# Editing an antibody against a bacterial BAR domain protein

The target, a BAR domain-containing protein from a Deltaproteobacteria bacterium: MSERMKMLKEVAICADKFPKKTESLGGIATEAFGNKHKAQIKSLENIANTALKVSDVLDYIKRQTGKSEQDKRWKSKQLGERLLNEIREHLKKDRDTVCKRLNITAEENHLEVYLLLIREFVRQVVIHYEYEISKL

The starting antibody Fv: VH: EVKLVESGGGLVKPGGSLKLSCTASGITFKNYAMSWVRQIPEKRLEWVASITGEDETYYPDSVKGRFTISRDNVRNILYLQMSSLRSEDTALYYCARSFLLLYWGQGTLVTVSS VL: DIVMTQAAFSNPVTLGTSASISCRSTKSLDYDGGKDFFYWYLQKPGQSPQLLIYQGSTRASGVPDRFSSSGSGTDFTLRISRVEAEDVGVYYCAQTEGFSVTFGGGTKLEIK

In silico complex, binder last:
Amino acid sequence: MSERMKMLKEVAICADKFPKKTESLGGIATEAFGNKHKAQIKSLENIANTALKVSDVLDYIKRQTGKSEQDKRWKSKQLGERLLNEIREHLKKDRDTVCKRLNITAEENHLEVYLLLIREFVRQVVIHYEYEISKL
Amino acid sequence: EVKLVESGGGLVKPGGSLKLSCTASGITFKNYAMSWVRQIPEKRLEWVASITGEDETYYPDSVKGRFTISRDNVRNILYLQMSSLRSEDTALYYCARSFLLLYWGQGTLVTVSS
Amino acid sequence: DIVMTQAAFSNPVTLGTSASISCRSTKSLDYDGGKDFFYWYLQKPGQSPQLLIYQGSTRASGVPDRFSSSGSGTDFTLRISRVEAEDVGVYYCAQTEGFSVTFGGGTKLEIK
């Protein structure tokens, strides 16, 4: 199994443990955005899929959460802050776990693992959001 | 099919205590915030407690300090521990899933009377 | 704290005509996103409440297009065109702020 295939497999193992958080956040996103504001959560997914650095994703969430006092959607049930905390704290720990198990020491490869985890996490949030919207 | 079934209601004296249960099926219970909502017969609905999958709890001032919401994510049971009960707590108590309160149980009746 | 106010009864209506149910809040919902946290529930006789309208005006699955919701500021209206016998029940407006849910007192729809 190639080095890259081992990395993808370990990321997938971590991602199988995400559903408690991603389904909770997907439900919060359903309440915050509903069917009218789907573009906001879809934009997060697009950014996660194309980001070359973690700050691209974090800055988007910060910008959305920091909008005027009149836009409370990303503040609803602390959606924006909860997403930031998951990325900064929990996914960072998952990255360190994956890198330790695979003896990955290069900083570039640490970043790749982190971005893969973030993409998978955001993908699951959006999937659960779409699932809940389909029931409404 | 999502199904929520409440139990544990009954007659209790003022100042007494009662613990309600709600058994959930058809959902991945541990992943959803859950709520208790009460209804005075043929009158208004009132939200009384919510709990997240991470055990964060929320209450209105009317029950804060007297009611405790909790959950057993292994058995898929939501609880409401009520104490220092008053006559105004007499109501039909519903279990509901918090996101948009899309799914509701049938309710369990609590009567607080001398 | 926000209060949601409804009249306890609608004016009785003849089957096939229109009905309107009003809800008034003590806090304006005109801020961006505020109306997205406004809902209507229907409780039919002997049943639990069911979601009717969410995000202020979006019908839940299976809700006929003869139901509509509109409003701004502090005043909101649920309109039912071509009222049917199955529409009998109590209609509740609701508003959420975080995990806090505030219901109106409910309005009973009556048929002549």

The site spanned the target's helical stretch from Pro19 to Phe33, the loop through His37, a patch from Gln70 to Arg82, and the chain's end from His128 to Leu136. Antibody residues carry H: or L: for the heavy or light chain, and target residues have no prefix. Numbering is sequential along each chain.

All structures, and all verdicts on binding, came from computation rather than measurement. Each step edited the best design so far, called the reference.

## The first heavy and light loops

Step 1 made H:Ala33→Glu in CDR-H1, where alanine had no steady target contact. The edit was predicted to make a far tighter binder, which became the reference. The glutamate formed a salt bridge with Lys77, probably gaining by reaching a charge that a methyl group could not engage.

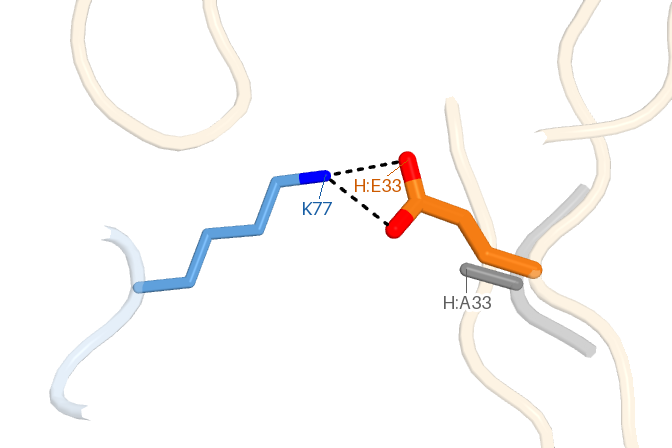
H:Ala33→Glu beside Lys77, with the old side chain gray, the new one orange and target residues blue. Throughout, dashed lines are the polar contacts of just the one model drawn; the text counts only contacts that most of the models share.

Step 2 tried L:Asp36→Ala. The aspartate had a hydrogen bond to His37 and a salt bridge with Arg73. The variant was modelled to bind far worse, and it could not be placed reliably on the target. Alanine can make neither interaction, so the carboxylate was likely an anchor.

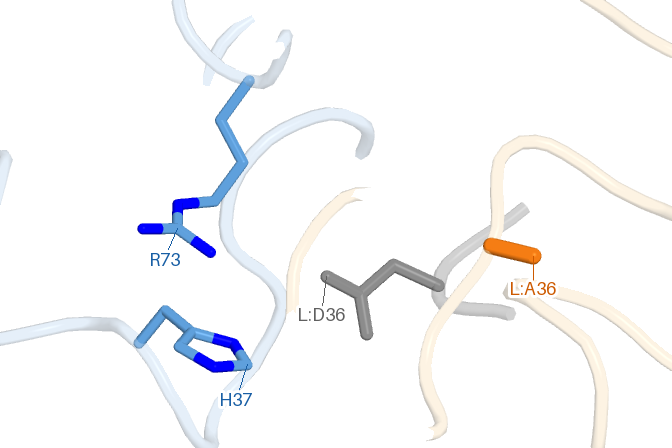
L:Asp36→Ala with target His37 and Arg73.

## The Lys36 loop and the target's tail

Step 3, L:Thr58→Ser, changed a CDR-L2 residue that grazed Lys36. In the prediction it roughly matched the reference, which stayed. Serine grazed Lys36 too, and although some contacts shifted elsewhere, threonine's methyl group seemed dispensable.

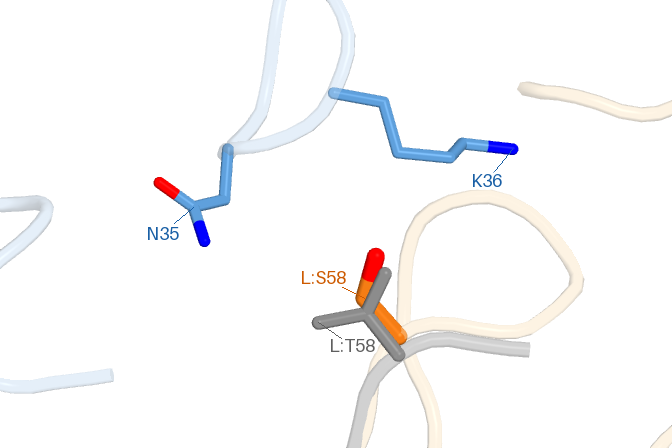
L:Thr58→Ser near target Asn35 and Lys36.

Step 4 combined H:Asn31→Lys, L:Gln55→Trp and L:Ser61→Ile. The asparagine hydrogen-bonded to Glu23, the glutamine to the backbone of Phe33, Asn35 and Lys36, and the serine's backbone to that of Leu136. Computed binding fell sharply, with no dependable bound structure. Replacing the glutamine's polar grip with a bulky ring was a plausible cause, but the edits were not separated.

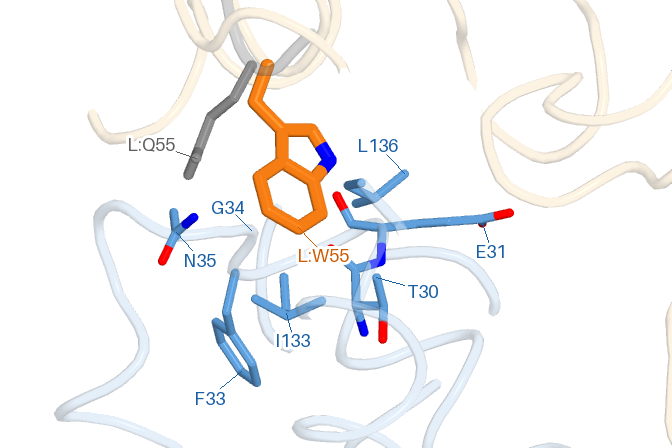
L:Gln55→Trp laid onto the earlier design's pose, near target Phe33, Gly34, Asn35 and Leu136.

Step 5 made H:Tyr32→Phe, L:Tyr54→Val and L:Ser61→Pro. H:Tyr32 hydrogen-bonded to Glu132, the framework residue L:Tyr54 bonded to Asn35 and lay against Leu136, and L:Ser61 held Leu136's backbone. The set was predicted to be highly detrimental to binding. Phenylalanine only brushed Glu132, while valine touched Leu136 and proline touched Lys135 and Leu136. Losing both hydroxyls and a backbone NH may have cost more than this packing could repay.

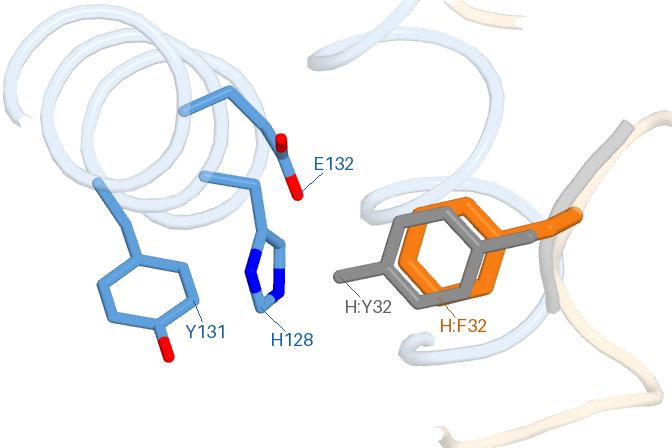
H:Tyr32→Phe with target His128, Tyr131 and Glu132.

## The CDR3 loops, Gly27 and Lys77

Step 6 paired H:Phe99→Leu with L:Gly98→Leu. The phenylalanine rested on Gly27 and Glu31, and the glycine just reached Lys77. The modelled interaction became far weaker, and the complex was too uncertain to read. Leucine might have fitted the helix poorly, or strained CDR-L3 where glycine had allowed flexibility.

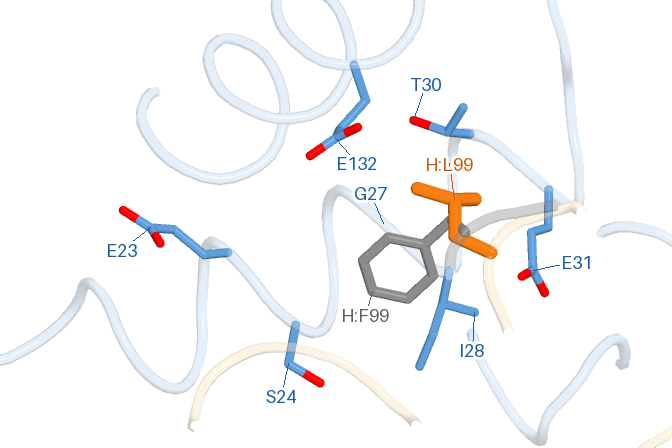
H:Phe99→Leu facing target Gly27, Ile28 and Glu31.

Step 7 combined H:Phe99→Asn, L:Thr58→Asp and L:Phe99→Trp. H:Phe99 lay on Gly27 and Glu31, L:Thr58 grazed Lys36, and L:Phe99 leaned on Lys77. Together they made a predicted tighter binder, and all three entered the reference.

The asparagine fitted against Gly27, Ile28 and Glu31 and hydrogen-bonded to Lys77. The tryptophan kept the Lys77 contact, and the aspartate skimmed Asn35 and Lys36. H:Glu33 traded its Lys77 salt bridge for a hydrogen bond to Ser24, and H:Tyr58 gained one to Arg82. This reorganized polar network may have helped, though the step alone credited no single edit.

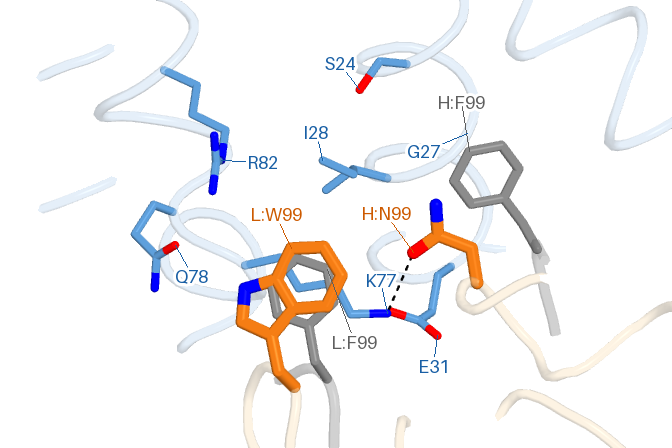
H:Phe99→Asn and L:Phe99→Trp among target Gly27, Ile28, Glu31, Lys77 and Arg82.

## From Gln70 to Arg82

Step 8, L:Tyr31→Gly, removed a CDR-L1 ring in faint contact with Gln70. The variant was expected to bind about the same and was not kept. Glycine made equally faint contact, suggesting that the ring added little in this design.

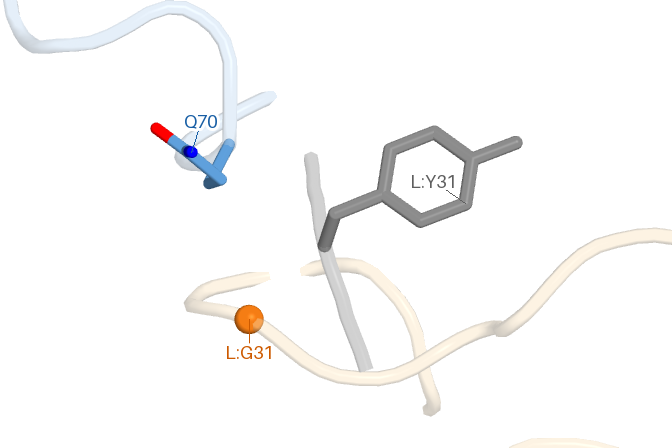
L:Tyr31→Gly next to target Gln70.

Step 9 made H:Thr52→Arg in CDR-H2, where threonine just reached Arg82. Its predicted binding fell far short of the reference. The arginine bonded to Ser24 and pressed against Ile28 and Arg82, while H:Gly53 and H:Glu54 lost contacts with Lys20 and Lys21. Those losses and repulsion from Arg82 probably outweighed the gains.

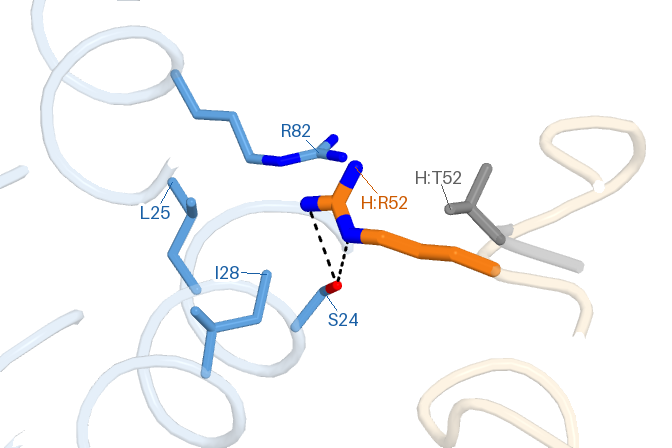
H:Thr52→Arg with target Ser24, Ile28 and Arg82.

Step 10, L:Trp99→Phe, restored the original ring against Lys77. Computed binding decreased, which showed that tryptophan mattered in this reference. Phenylalanine still met Lys77, but H:Glu33 swung back from Ser24 to that lysine, and hydrogen bonds to Lys20 and Arg82 vanished. The larger ring may have supported the surrounding arrangement.

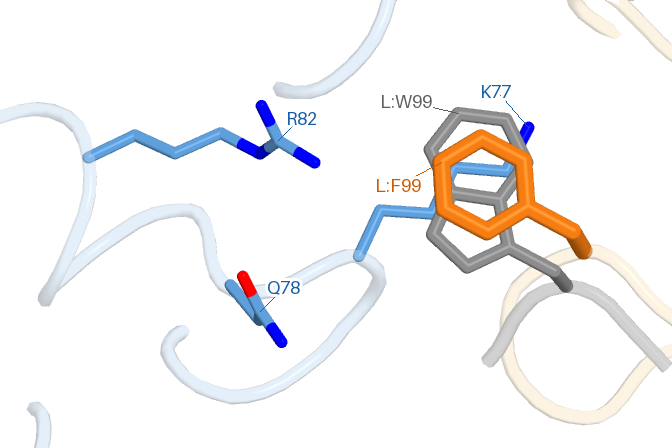
L:Trp99→Phe beside target Lys77, Gln78 and Arg82.

Step 11 joined H:Tyr103→Lys with L:Gly33→Arg. The tyrosine had brushed Lys135, and the glycine Gln70 and Lys72. The pair was predicted to harm binding badly. The lysine found no steady partner, and the arginine lay against Asp71 but close to Arg73. Added positive charge near basic residues was a likely problem, though either edit could have been responsible.

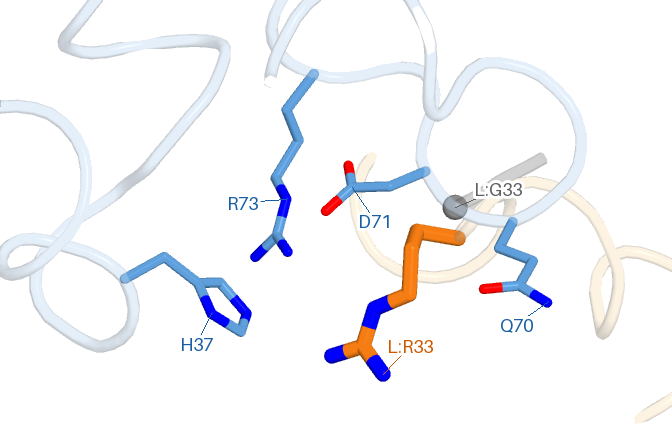
L:Gly33→Arg near target Gln70, Asp71 and Arg73.

Step 12 tried L:Gly98→Arg, at the glycine bordering Lys77. It made the modelled interaction much weaker. Arginine only skimmed Lys77 and Gln78, and heavy-chain hydrogen bonds to Lys20, Ser24 and Arg82 disappeared. Charge could have contributed, but a need for glycine's small size or flexibility would also fit the leucine variant in step 6.

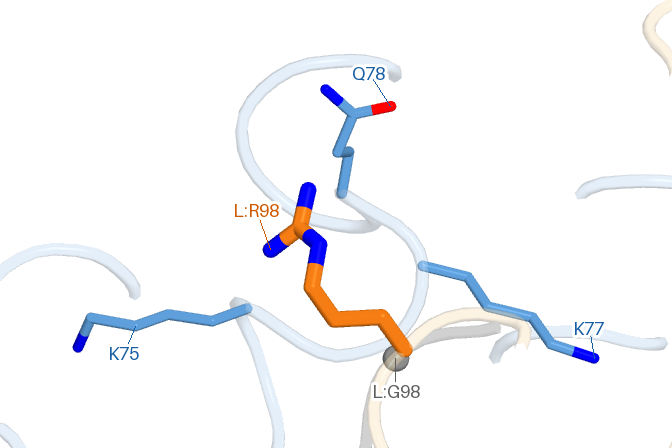
L:Gly98→Arg with target Lys75, Lys77 and Gln78.

## The CDR1 and CDR2 loops and their surroundings

Step 13 combined L:Gly33→His, L:Gln55→Asp and L:Ser61→Trp. The glycine bordered Gln70 and Lys72, the glutamine bonded to the backbone of Glu31 and Ala32, and the serine touched Leu136. The prediction was a far looser binder with no trustworthy placement. Aspartate is shorter than glutamine and lacks its hydrogen-bond donor, which may have mattered, as may the two added rings.

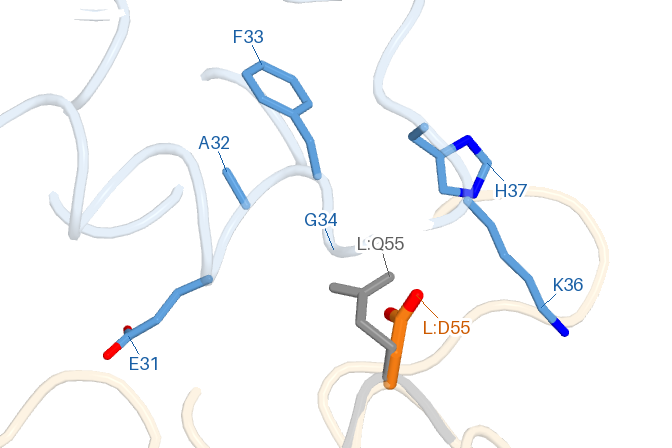
L:Gln55→Asp facing target Glu31, Ala32, Gly34 and Lys36.

Step 14, H:Tyr58→Asn, replaced a hydrogen-bond partner of Arg82. The variant was computed to bind worse. Asparagine made no lasting target contact, presumably because it was too short to span the gap.

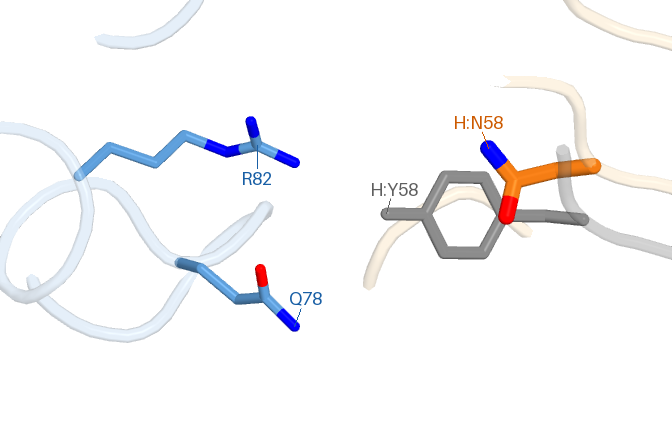
H:Tyr58→Asn near target Gln78 and Arg82.

Step 15 made H:Asn31→Trp, where asparagine sat against Lys20 and hydrogen-bonded to Glu23. In the prediction it trailed the reference by a wide margin. Tryptophan covered Pro19, Lys20 and Glu23 but lost the hydrogen bond, and H:Asn99 let go of Ile28 and Lys77. Broader contact apparently could not replace a small polar fit.

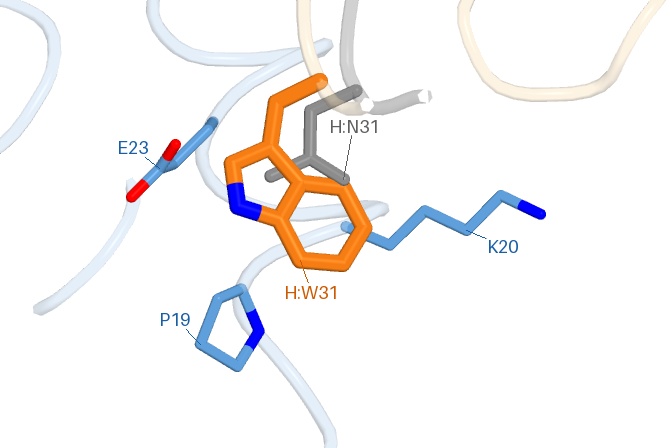
H:Asn31→Trp with target Pro19, Lys20 and Glu23.

Step 16 paired L:Ala60→Val in CDR-L2 with L:Thr96→Ser in CDR-L3. The alanine lightly touched Leu136, and the threonine had no steady target contact. Predicted binding increased, and both edits joined the reference. Valine still only grazed Leu136, serine stayed off the target, and L:Asp36 lost a salt bridge with Lys36. The contacts did not explain the gain.

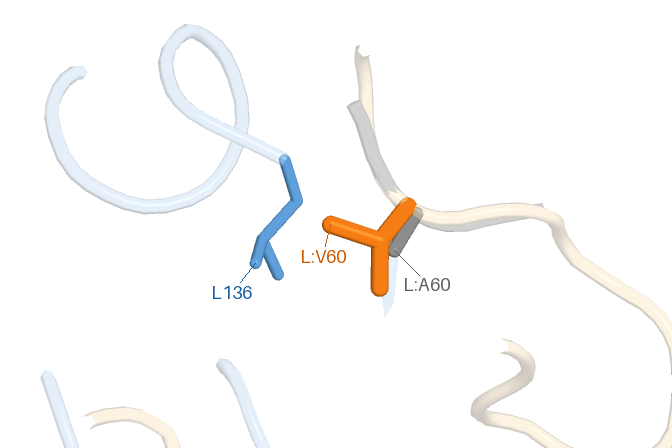
L:Ala60→Val beside target Leu136.

Step 17 made L:Tyr31→Thr and L:Tyr54→Glu. L:Tyr31 now rested on Gln70 and Lys72, and L:Tyr54 on Leu136. The pair was expected to be very damaging to binding. Both replacements kept only glancing contacts, threonine with Glu69 and Gln70, and glutamate with Gly34, Asn35 and Leu136. Since glycine had been tolerated at L:31, suspicion fell on the lost hydrophobic cover for Leu136, though the reference had changed since then.

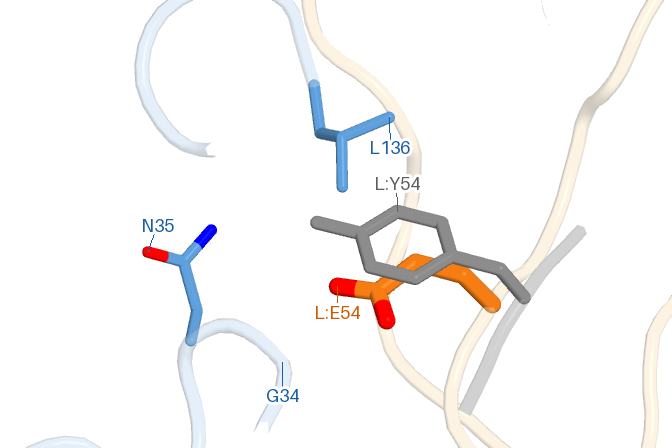
L:Tyr54→Glu near target Gly34, Asn35 and Leu136.

## The whole interface

The best design came from step 16 and was predicted to bind far better than the start. It carried H:Ala33→Glu, H:Phe99→Asn, L:Thr58→Asp, L:Ala60→Val, L:Thr96→Ser and L:Phe99→Trp.

Its sequence: VH: EVKLVESGGGLVKPGGSLKLSCTASGITFKNYEMSWVRQIPEKRLEWVASITGEDETYYPDSVKGRFTISRDNVRNILYLQMSSLRSEDTALYYCARSNLLLYWGQGTLVTVSS VL: DIVMTQAAFSNPVTLGTSASISCRSTKSLDYDGGKDFFYWYLQKPGQSPQLLIYQGSDRVSGVPDRFSSSGSGTDFTLRISRVEAEDVGVYYCAQSEGWSVTFGGGTKLEIK

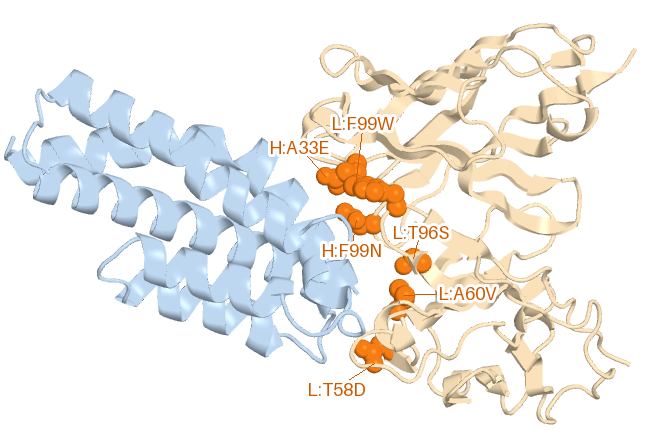
The final complex, with the target pale blue, the binder pale orange and side chains that differ from the start as orange spheres.

The predictions favored acidic and polar side chains long enough to reach this largely basic site. The clearest single-edit evidence supported glutamate at H:33 near Ser24 and Lys77, aspartate at L:36 for His37 and Arg73, and tyrosine at H:58 for Arg82. It also supported a compact asparagine at H:31 for Glu23 and a broad tryptophan at L:99 against Lys77.

Grouped edits pointed less firmly to asparagine at H:99 against the helix, glutamine at L:55 for the target's backbone, and tyrosine at L:54 over Leu136. Salt bridges from H:Glu56 to Arg82 and H:Arg97 to Glu132 appeared in both the starting and final models but went untested.

The predictions disfavored new arginines near the basic patch from Lys72 to Arg82, large side chains at L:98, and trading a well-placed hydrogen bond for extra bulk.